The target is a HigA family addiction module antidote protein from Pseudomonadota.

Target sequence: MRTLGYVTPGDVLREEFLEPLAISGRQLARDIGVAPNRISQLLKGERSVTAETALLLAKRFETSPEFWLNLQNSHDLEKARDKLSASGLSFPEWGPHSSVL

Starting nanobody, numbered sequentially along the chain: QVQLQESGGGLVQAGGSLRLSCTVSGRTDSVYMMGWFRQAAGKGREFVAAMELLDDTTYHTDSVKGRFTISKDSAKNTMYLQMNSLKPEDTAVYYCAHLRPSNYPDNLARVLNWGQGTQVTVSS

Folding the sequences together gives this model.
Amino acid sequence: MRTLGYVTPGDVLREEFLEPLAISGRQLARDIGVAPNRISQLLKGERSVTAETALLLAKRFETSPEFWLNLQNSHDLEKARDKLSASGLSFPEWGPHSSVL
Amino acid sequence: QVQLQESGGGLVQAGGSLRLSCTVSGRTDSVYMMGWFRQAAGKGREFVAAMELLDDTTYHTDSVKGRFTISKDSAKNTMYLQMNSLKPEDTAVYYCAHLRPSNYPDNLARVLNWGQGTQVTVSS
Repeated sequence: MRTLGYVTPGDVLREEFLEPLAISGRQLARDIGVAPNRISQLLKGERSVTAETALLLAKRFETSPEFWLNLQNSHDLEKARDKLSASGLSFPEWGPHSSVL
Repeated sequence: QVQLQESGGGLVQAGGSLRLSCTVSGRTDSVYMMGWFRQAAGKGREFVAAMELLDDTTYHTDSVKGRFTISKDSAKNTMYLQMNSLKPEDTAVYYCAHLRPSNYPDNLARVLNWGQGTQVTVSS
């Protein structure tokens, strides 16, 4: 079972929203009124989801804005955990890392 | 693709309780929202409850608020619907559903996949 934290918000945006709904990144940028490079950077995992972006995505896709921010937080925690573990730190078990099923 | 298997339905007297289970298998790492719908005889499917799995935000239709509780056990890949204070109007086939994330989970267009359904019958 893969942990959620290794998936970027951009991966989820592409795989669960844009591809199934047949929406291009350029069309999304037009729909929410942002420069196309902001969407391309988000999809590449080069740009974090901010509160503004979370609100714009939530409005466009009828999600909560918290959905997008939680994806970002989960990604950031898993990335930091891997980095710190690679440097020799160990962490207690906080429970299963999946907050999804 | 995910597979959804409901269990726990049955016959219960009004005022009683029942817990439904939905076990999820397959690509469970892509499931961010799950819910329960029900269908009474001769009616369409209606929303009962849903949960956003990242932060446990829950949604309930008004007629079940305070009586039904949706929950999960991630270690078992299982979602539950605890149904208390059951009424004859709760009689229906209950369906587990995999949802595209949404703050409007009562829209059937959000459902990506359905379970087979489990019958709940509440006698007066």

All structures and binding changes here are computed from predicted interfaces, not measured.

## Step 1: Met34Trp

Met34, in the binder's CDR1, only grazes target Leu101. Met34Trp is predicted to weaken binding, and the starting design remains the parent. The variant has no reliable pose; the bulky indole may disturb the nanobody's own packing.

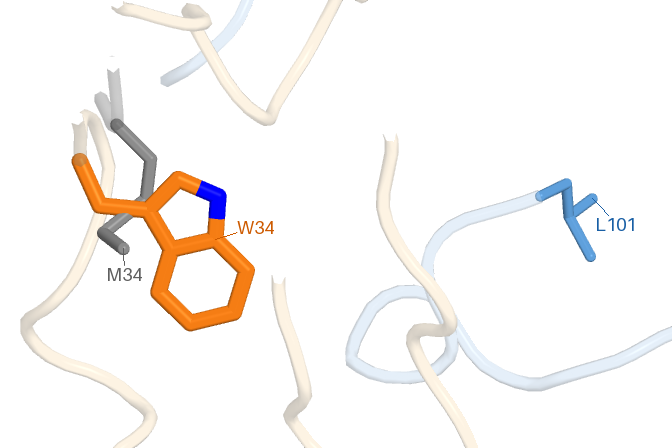
Met34Trp near target Leu101, with the old side chain gray, the new one orange and target residues blue. Dashes in these pictures mark polar contacts in a single prediction; the text counts only contacts that most of the models share.

## Step 2: Tyr32Arg/Arg100His

Binder Tyr32 rests on target Val12, Phe67, Leu71 and Val100, while Arg100 in CDR3 lies against target Phe17. The predicted effect of Tyr32Arg/Arg100His is strongly unfavorable, so it is dropped. No dependable pose emerges. A charge on that hydrophobic patch or the shorter reach of histidine could be responsible.

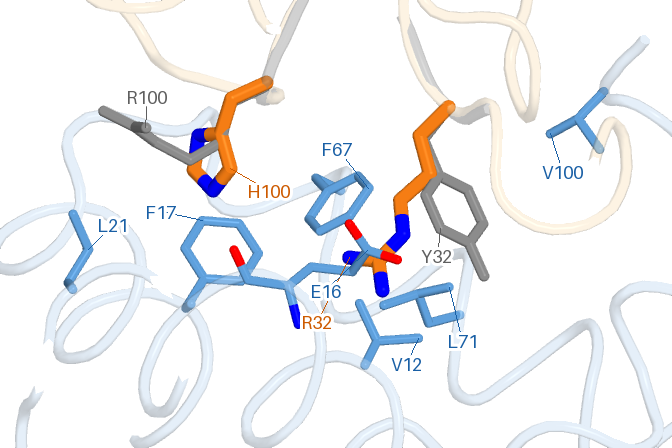
Tyr32Arg/Arg100His laid onto the parent's pose, with target Val12, Phe17, Phe67 and Leu71.

## Step 3: Asp29Glu/Asn103Gln

In CDR1, Asp29 forms a salt bridge with target Arg2. In CDR3, Asn103 touches target Thr63 and makes a backbone-to-backbone hydrogen bond with target Glu62. Asp29Glu/Asn103Gln is a probable improvement and becomes the parent.

Glu29 trades the salt bridge for packing on target Thr3. Gln103 keeps the old contacts and adds target Ser64, and binder Arg100 picks up target Leu21. A snugger CDR3 may explain the gain, though neither change is tested alone.

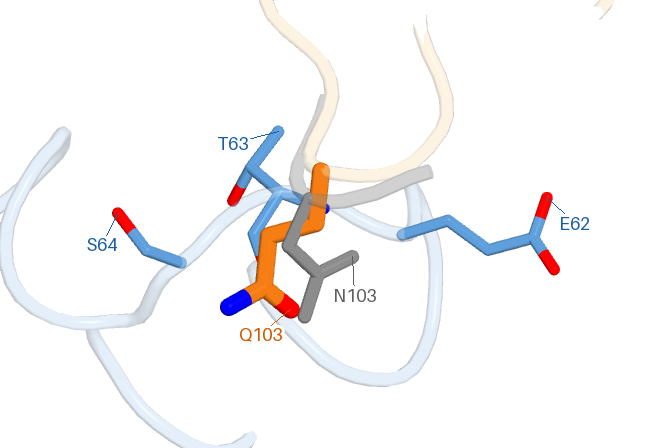
Asn103Gln with target Glu62, Thr63 and Ser64.

## Step 4: Leu54Ile

Leu54, in the binder's CDR2, sits against helical target residues Phe67, Asn70 and Leu71. Leu54Ile is expected to lower affinity sharply and is discarded. The model cannot place the variant with confidence. Isoleucine is just as large and hydrophobic but branches nearer the backbone, suggesting that shape matters here.

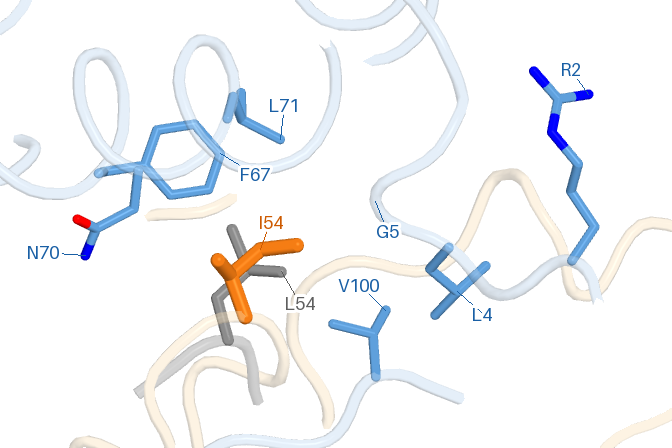
Leu54Ile with target Phe67, Asn70 and Leu71.

## Step 5: Thr28Asp/Leu54Gly

Thr28 in CDR1 brushes target Met1, Arg2 and Thr3, and binder Leu54 covers target Phe67, Asn70 and Leu71. Thr28Asp/Leu54Gly greatly weakens predicted binding, so the parent stands. The pose becomes uncertain. Losing the leucine side chain is a plausible cause, although the aspartate may contribute.

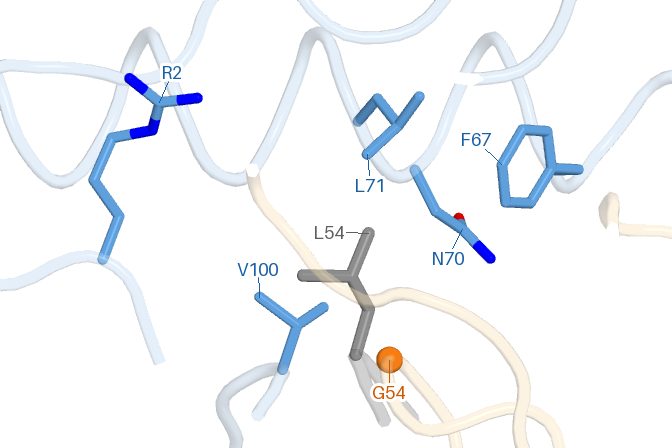
Leu54Gly with target Phe67, Asn70 and Leu71.

## Step 6: Tyr104Pro/Leu112Phe

In CDR3, Tyr104 leans on target Glu62, and Leu112 just reaches target Glu16. The computed effect of Tyr104Pro/Leu112Phe is about neutral, and it is not kept.

Pro104 makes no lasting contact, and Phe112 stays marginal. Binder Arg27 loses a salt bridge to target Glu15, Ser102 its hydrogen bond to the target Glu62 backbone, and Gln103 its packing on target Thr63. These contacts appear dispensable in this setting.

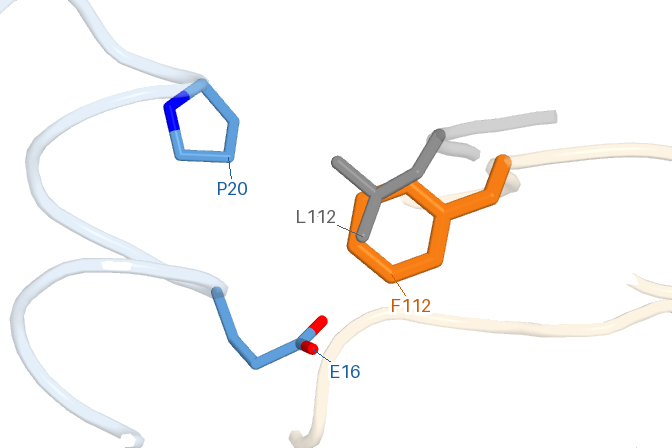
Leu112Phe with target Glu16 and Pro20.

## Step 7: Arg100Gln/Ser102Arg

Binder Arg100 lies across target Phe17 and Leu21, while Ser102 hydrogen-bonds to the backbone of target Glu62. Arg100Gln/Ser102Arg is a probable severe impairment and is set aside. No convincing pose is found. Glutamine may be too short to replace arginine, or the new arginine may crowd the target's loop.

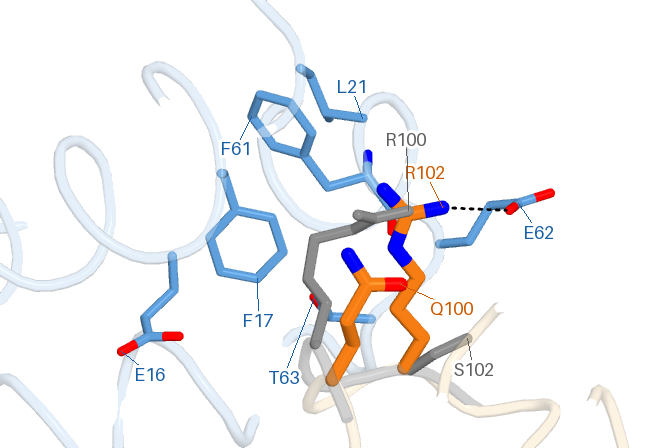
Arg100Gln/Ser102Arg with target Phe17, Leu21 and Glu62.

## Step 8: Arg110Tyr

Arg110 in CDR3 forms a salt bridge with target Glu62. Arg110Tyr is expected to raise affinity and joins the parent.

Tyr110 both hydrogen-bonds to that glutamate and packs against it, while binder Arg27 loses its salt bridge to target Glu15. The ring probably adds useful surface, and tyrosine sheds its water more cheaply than a charged group does.

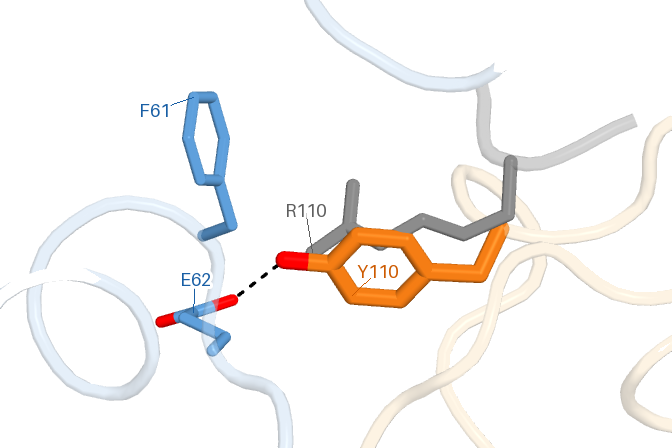
Arg110Tyr with target Phe61 and Glu62.

## Step 9: Tyr32Val/Gln103Thr

Binder Tyr32 now contacts target Leu4, Val12, Phe67 and Val100. Binder Gln103 bonds to the target Glu62 backbone and touches target Thr63 and Ser64. Tyr32Val/Gln103Thr is predicted to weaken binding and is not adopted.

The pose shifts. Val32 retains only target Val12 and Phe67, and Thr103 lets go of target Thr63. Binder Arg27 and Ser30 gain polar contacts with target Glu15, but Leu53 leaves target Val100 and Leu101, and Leu54 leaves target Phe67. The lost packing may outweigh the gains.

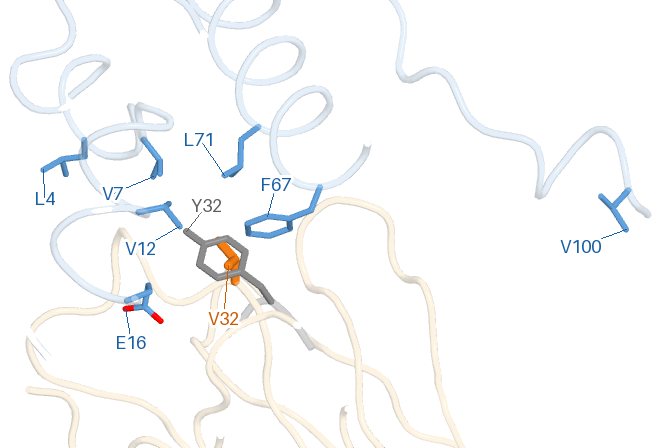
Tyr32Val with target Leu4, Val12, Phe67 and Val100.

## Step 10: Tyr32Gln/Asp56Asn

Binder Tyr32 has the same hydrophobic partners, and Asp56 in CDR2 has no stable target contact. The predicted effect of Tyr32Gln/Asp56Asn is favorable, making this the new parent.

The pose shifts, with Gln32 on target Val12 and Phe67 and Asn56 skimming target Val100 and Leu101. Binder Arg27 forms a salt bridge with target Glu19, and Ser30 packs on target Val12 and hydrogen-bonds to target Glu15. Binder Leu53 and Leu54 lose the same contacts as in step 9, so those losses alone cannot explain that result. The new salt bridge or the removal of a negative charge may help here; neither change is isolated.

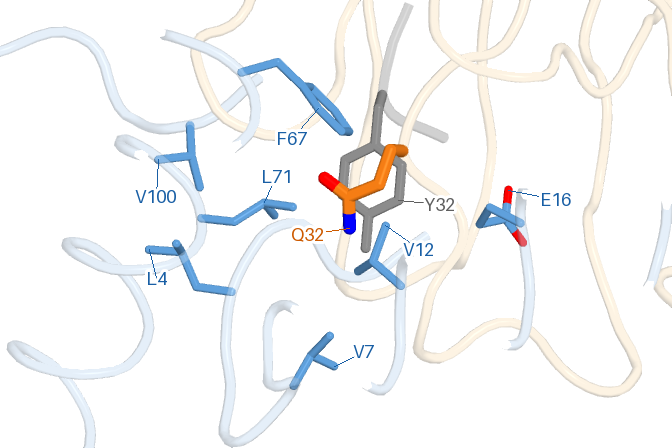
Tyr32Gln with target Leu4, Val12, Phe67 and Val100.

## Step 11: Leu54Gly

Binder Leu54 now rests on target Asn70, Leu71 and Ser74. Leu54Gly alone is a probable major impairment and is rejected. It yields no trustworthy pose. Glycine removes the packing and loosens the loop, so the leucine seems to anchor the shifted pose too.

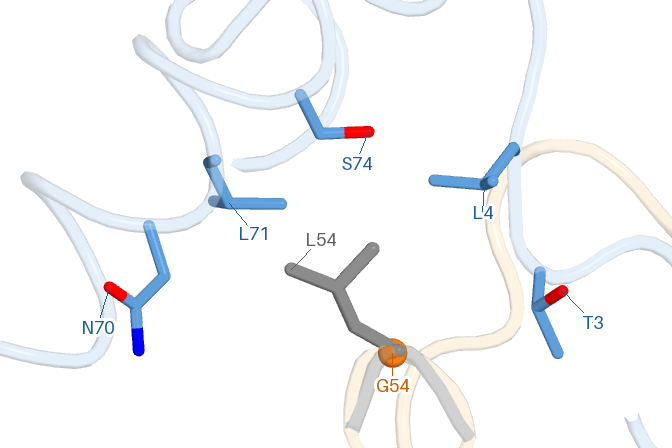
Leu54Gly laid onto the parent's pose, with target Asn70, Leu71 and Ser74.

## Step 12: Glu29Arg/Leu53Trp

Binder Glu29 grazes target Val7, and Leu53 no longer holds any contact. Glu29Arg/Leu53Trp is expected to leave affinity about intact, and the parent is retained.

Arg29 packs on target Val7 and forms salt bridges with target Asp11 and Glu15, but also approaches target Arg2 and Arg14. Attraction and repulsion may cancel. Trp53 finds no partner, and added packing by binder Ser30 on target Glu16 and Gln32 on target Leu71 brings no evident benefit.

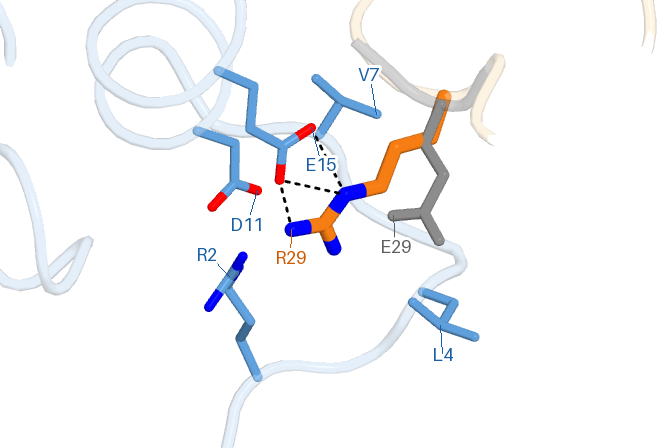
Glu29Arg with target Arg2, Val7, Asp11 and Glu15.

## Step 13: Val31Arg/Met51Val

Val31 in CDR1 lightly touches target Glu16, while Met51 in CDR2 makes no consistent contact. Val31Arg/Met51Val weakens predicted binding substantially and is dropped.

Arg31 packs on target Glu16 and forms a salt bridge with it, but the binder adopts a different pose. Val51 still touches nothing steadily. The new pairing may come at the expense of the overall fit.

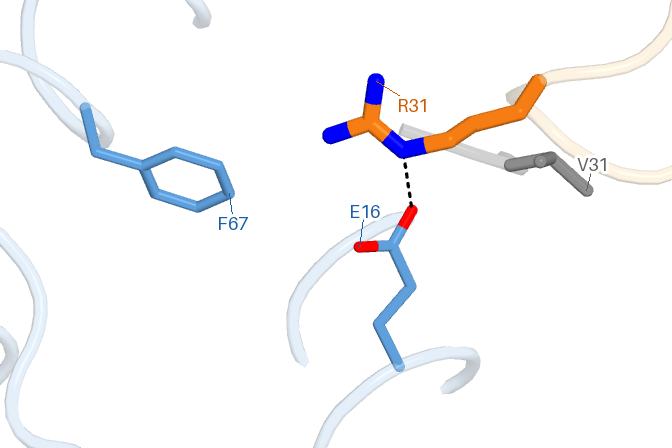
Val31Arg with target Glu16 and Phe67.

## Step 14: Thr57Ile/Tyr104Arg

Thr57 in CDR2 has no regular target partner, and binder Tyr104 lies against target Glu62. The modelled effect of Thr57Ile/Tyr104Arg is roughly neutral, so the parent stays.

Neither new residue holds a contact, although binder Asp55 gains packing and a hydrogen bond with target Asn70. As in step 6, the ring at 104 looks optional.

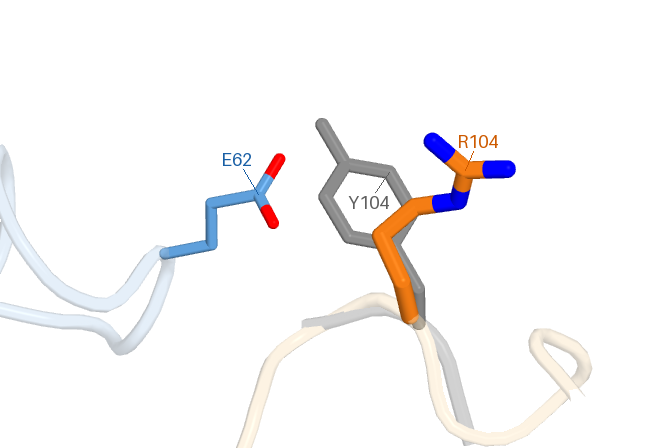
Tyr104Arg with target Glu62.

## Step 15: Arg100Ser

Binder Arg100 packs on target Phe17 and Leu21 and hydrogen-bonds to the backbone of target Phe61. Arg100Ser is a probable large impairment and is discarded.

Ser100 only skims target Glu16 and Phe17, the pose shifts, and binder Arg27 loses its salt bridge to target Glu19. Arginine's long stem and hydrogen-bonding tip apparently do two jobs here, both beyond serine's reach.

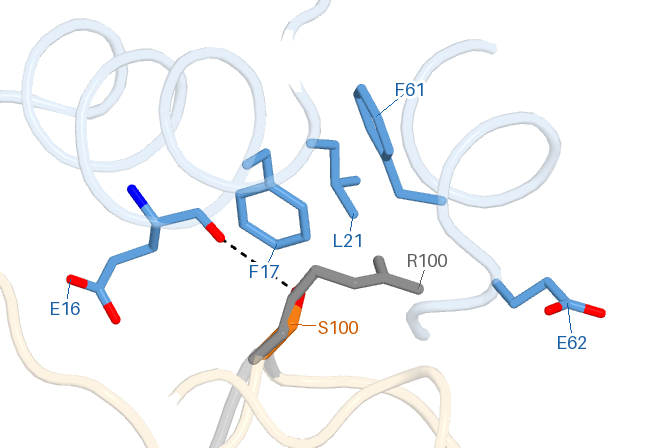
Arg100Ser with target Glu16, Phe17, Leu21 and Phe61.

## Step 16: Asn56Leu/Arg100Tyr

Binder Asn56 brushes target Val100 and Leu101, while Arg100 engages target Phe17, Leu21 and Phe61. Asn56Leu/Arg100Tyr is expected to lower affinity and is not kept.

In a different pose, Tyr100 lies on target Val7, Asp11, Val12, Glu15 and Glu16, hydrogen-bonding to Glu15. Leu56 has no firm contact. The ring's new site seems a poor substitute for the arginine's.

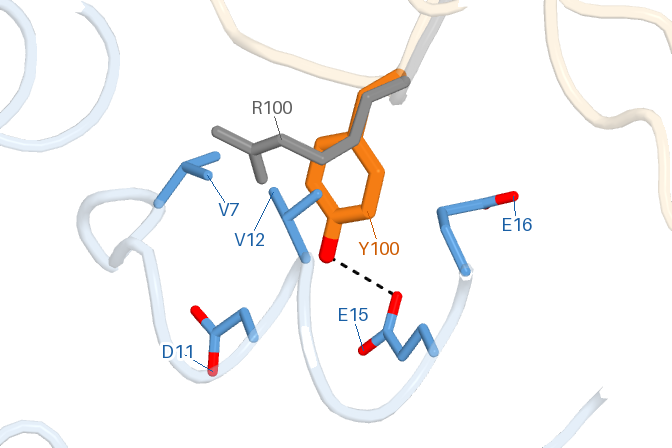
Asn56Leu/Arg100Tyr shown at position 100, with the parent laid onto the variant's pose, beside target Asp11, Val12, Glu15 and Glu16.

## Step 17: Leu54Phe/Leu99Ser

Binder Leu54 meets target Asn70, Leu71 and Ser74, and Leu99 in CDR3 grazes target Glu16. Leu54Phe/Leu99Ser is predicted to weaken binding greatly, leaving the parent in place.

Phe54 keeps target Asn70 and Ser74 but misses Leu71, and Ser99 remains peripheral. Binder Glu29 gains packing on target Arg2, as does Leu112 on target Glu16. The flat ring may fit the helix badly, or serine may undermine CDR3.

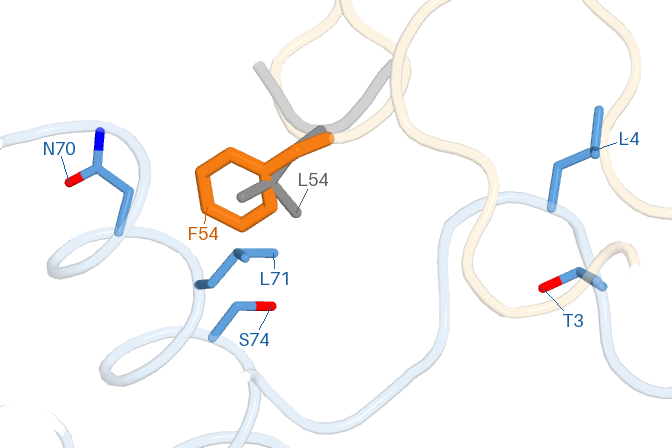
Leu54Phe with target Asn70, Leu71 and Ser74.

## Step 18: Arg100Ile/Ser102Glu

Binder Arg100 spans target Phe17, Leu21 and Phe61, while Ser102 now makes only slight contact with target Glu62 and Thr63. The computed effect of Arg100Ile/Ser102Glu is highly unfavorable, and it is rejected. The pose is unresolved. Isoleucine's side chain cannot hydrogen-bond, and the new glutamate may repel target Glu62.

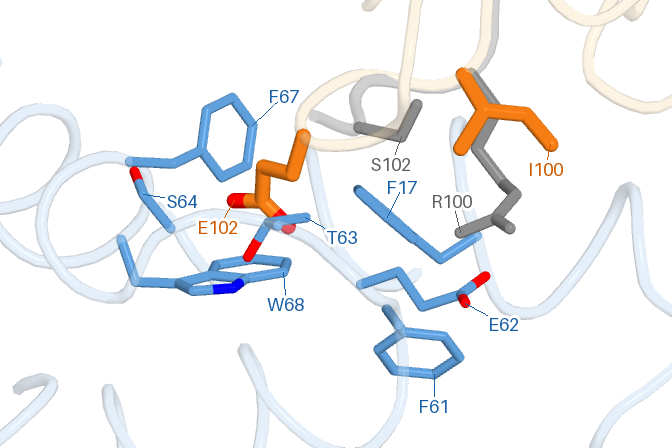
Arg100Ile/Ser102Glu laid onto the parent's pose, with target Phe17, Phe61, Glu62 and Thr63.

## Step 19: Arg100Lys/Pro101Leu

Binder Arg100 has the same partners, and its neighbor Pro101 nestles against target Phe17 and Phe67. Arg100Lys/Pro101Leu is a probable severe impairment and is dropped. No reliable pose results. Lysine keeps the charge but lacks arginine's broad tip, and leucine gives up proline's rigidity; either could matter.

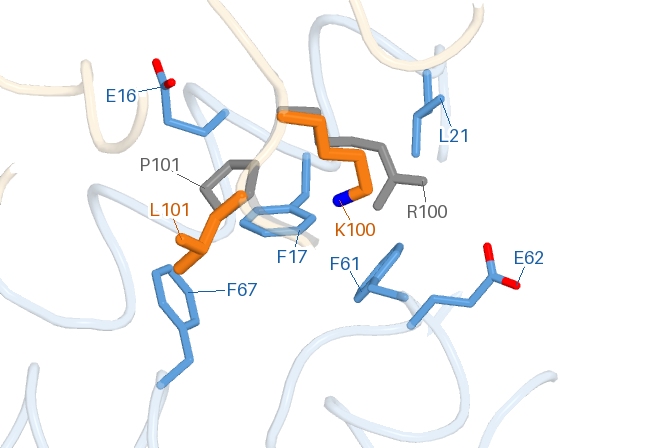
Arg100Lys/Pro101Leu laid onto the parent's pose, with target Phe17, Leu21, Phe61 and Phe67.

## What the predictions favor

The best design is the parent from step 10, carrying Asp29Glu/Tyr32Gln/Asp56Asn/Asn103Gln/Arg110Tyr. It has a confidently modelled interface and far better predicted binding than the start.

Final sequence: QVQLQESGGGLVQAGGSLRLSCTVSGRTESVQMMGWFRQAAGKGREFVAAMELLDNTTYHTDSVKGRFTISKDSAKNTMYLQMNSLKPEDTAVYYCAHLRPSQYPDNLAYVLNWGQGTQVTVSS

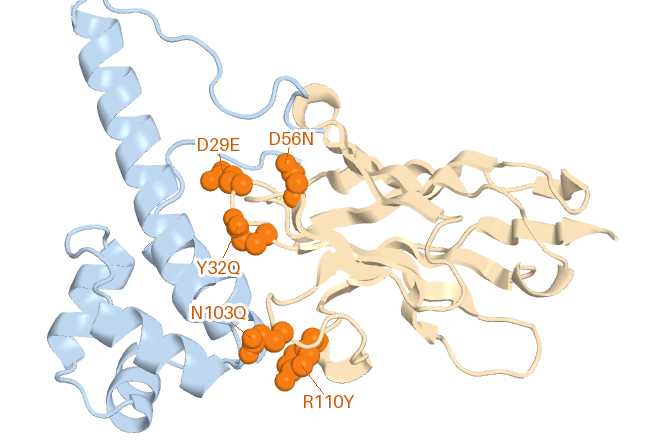
The final complex, with the target pale blue, the binder pale orange and side chains that differ from the start as orange spheres.

The predictions favor two binder anchors: leucine at 54, against target Asn70, Leu71 and Ser74, and arginine at 100, crossing target Phe17 and Leu21 to reach the Phe61 backbone. Every variant at either position fares worse, including single changes. Binder Pro101 covers target Phe17 and Phe67, though its role is never isolated.

At target Glu62, tyrosine is preferred to arginine at binder position 110. Glutamines at 32 and 103 are favored in their paired changes, the first lying on target Val12 and Phe67 and the second along the target's Glu62 to Ser64 loop. Binder Arg27 and Ser30 supply polar partners for target Glu19 and Glu15. Binder positions 53, 57, 104 and 112 appear more tolerant.

The predictions argue against reshaping either anchor, placing tryptophan at binder position 34, or adding salt bridges that bring like charges together or displace the pose.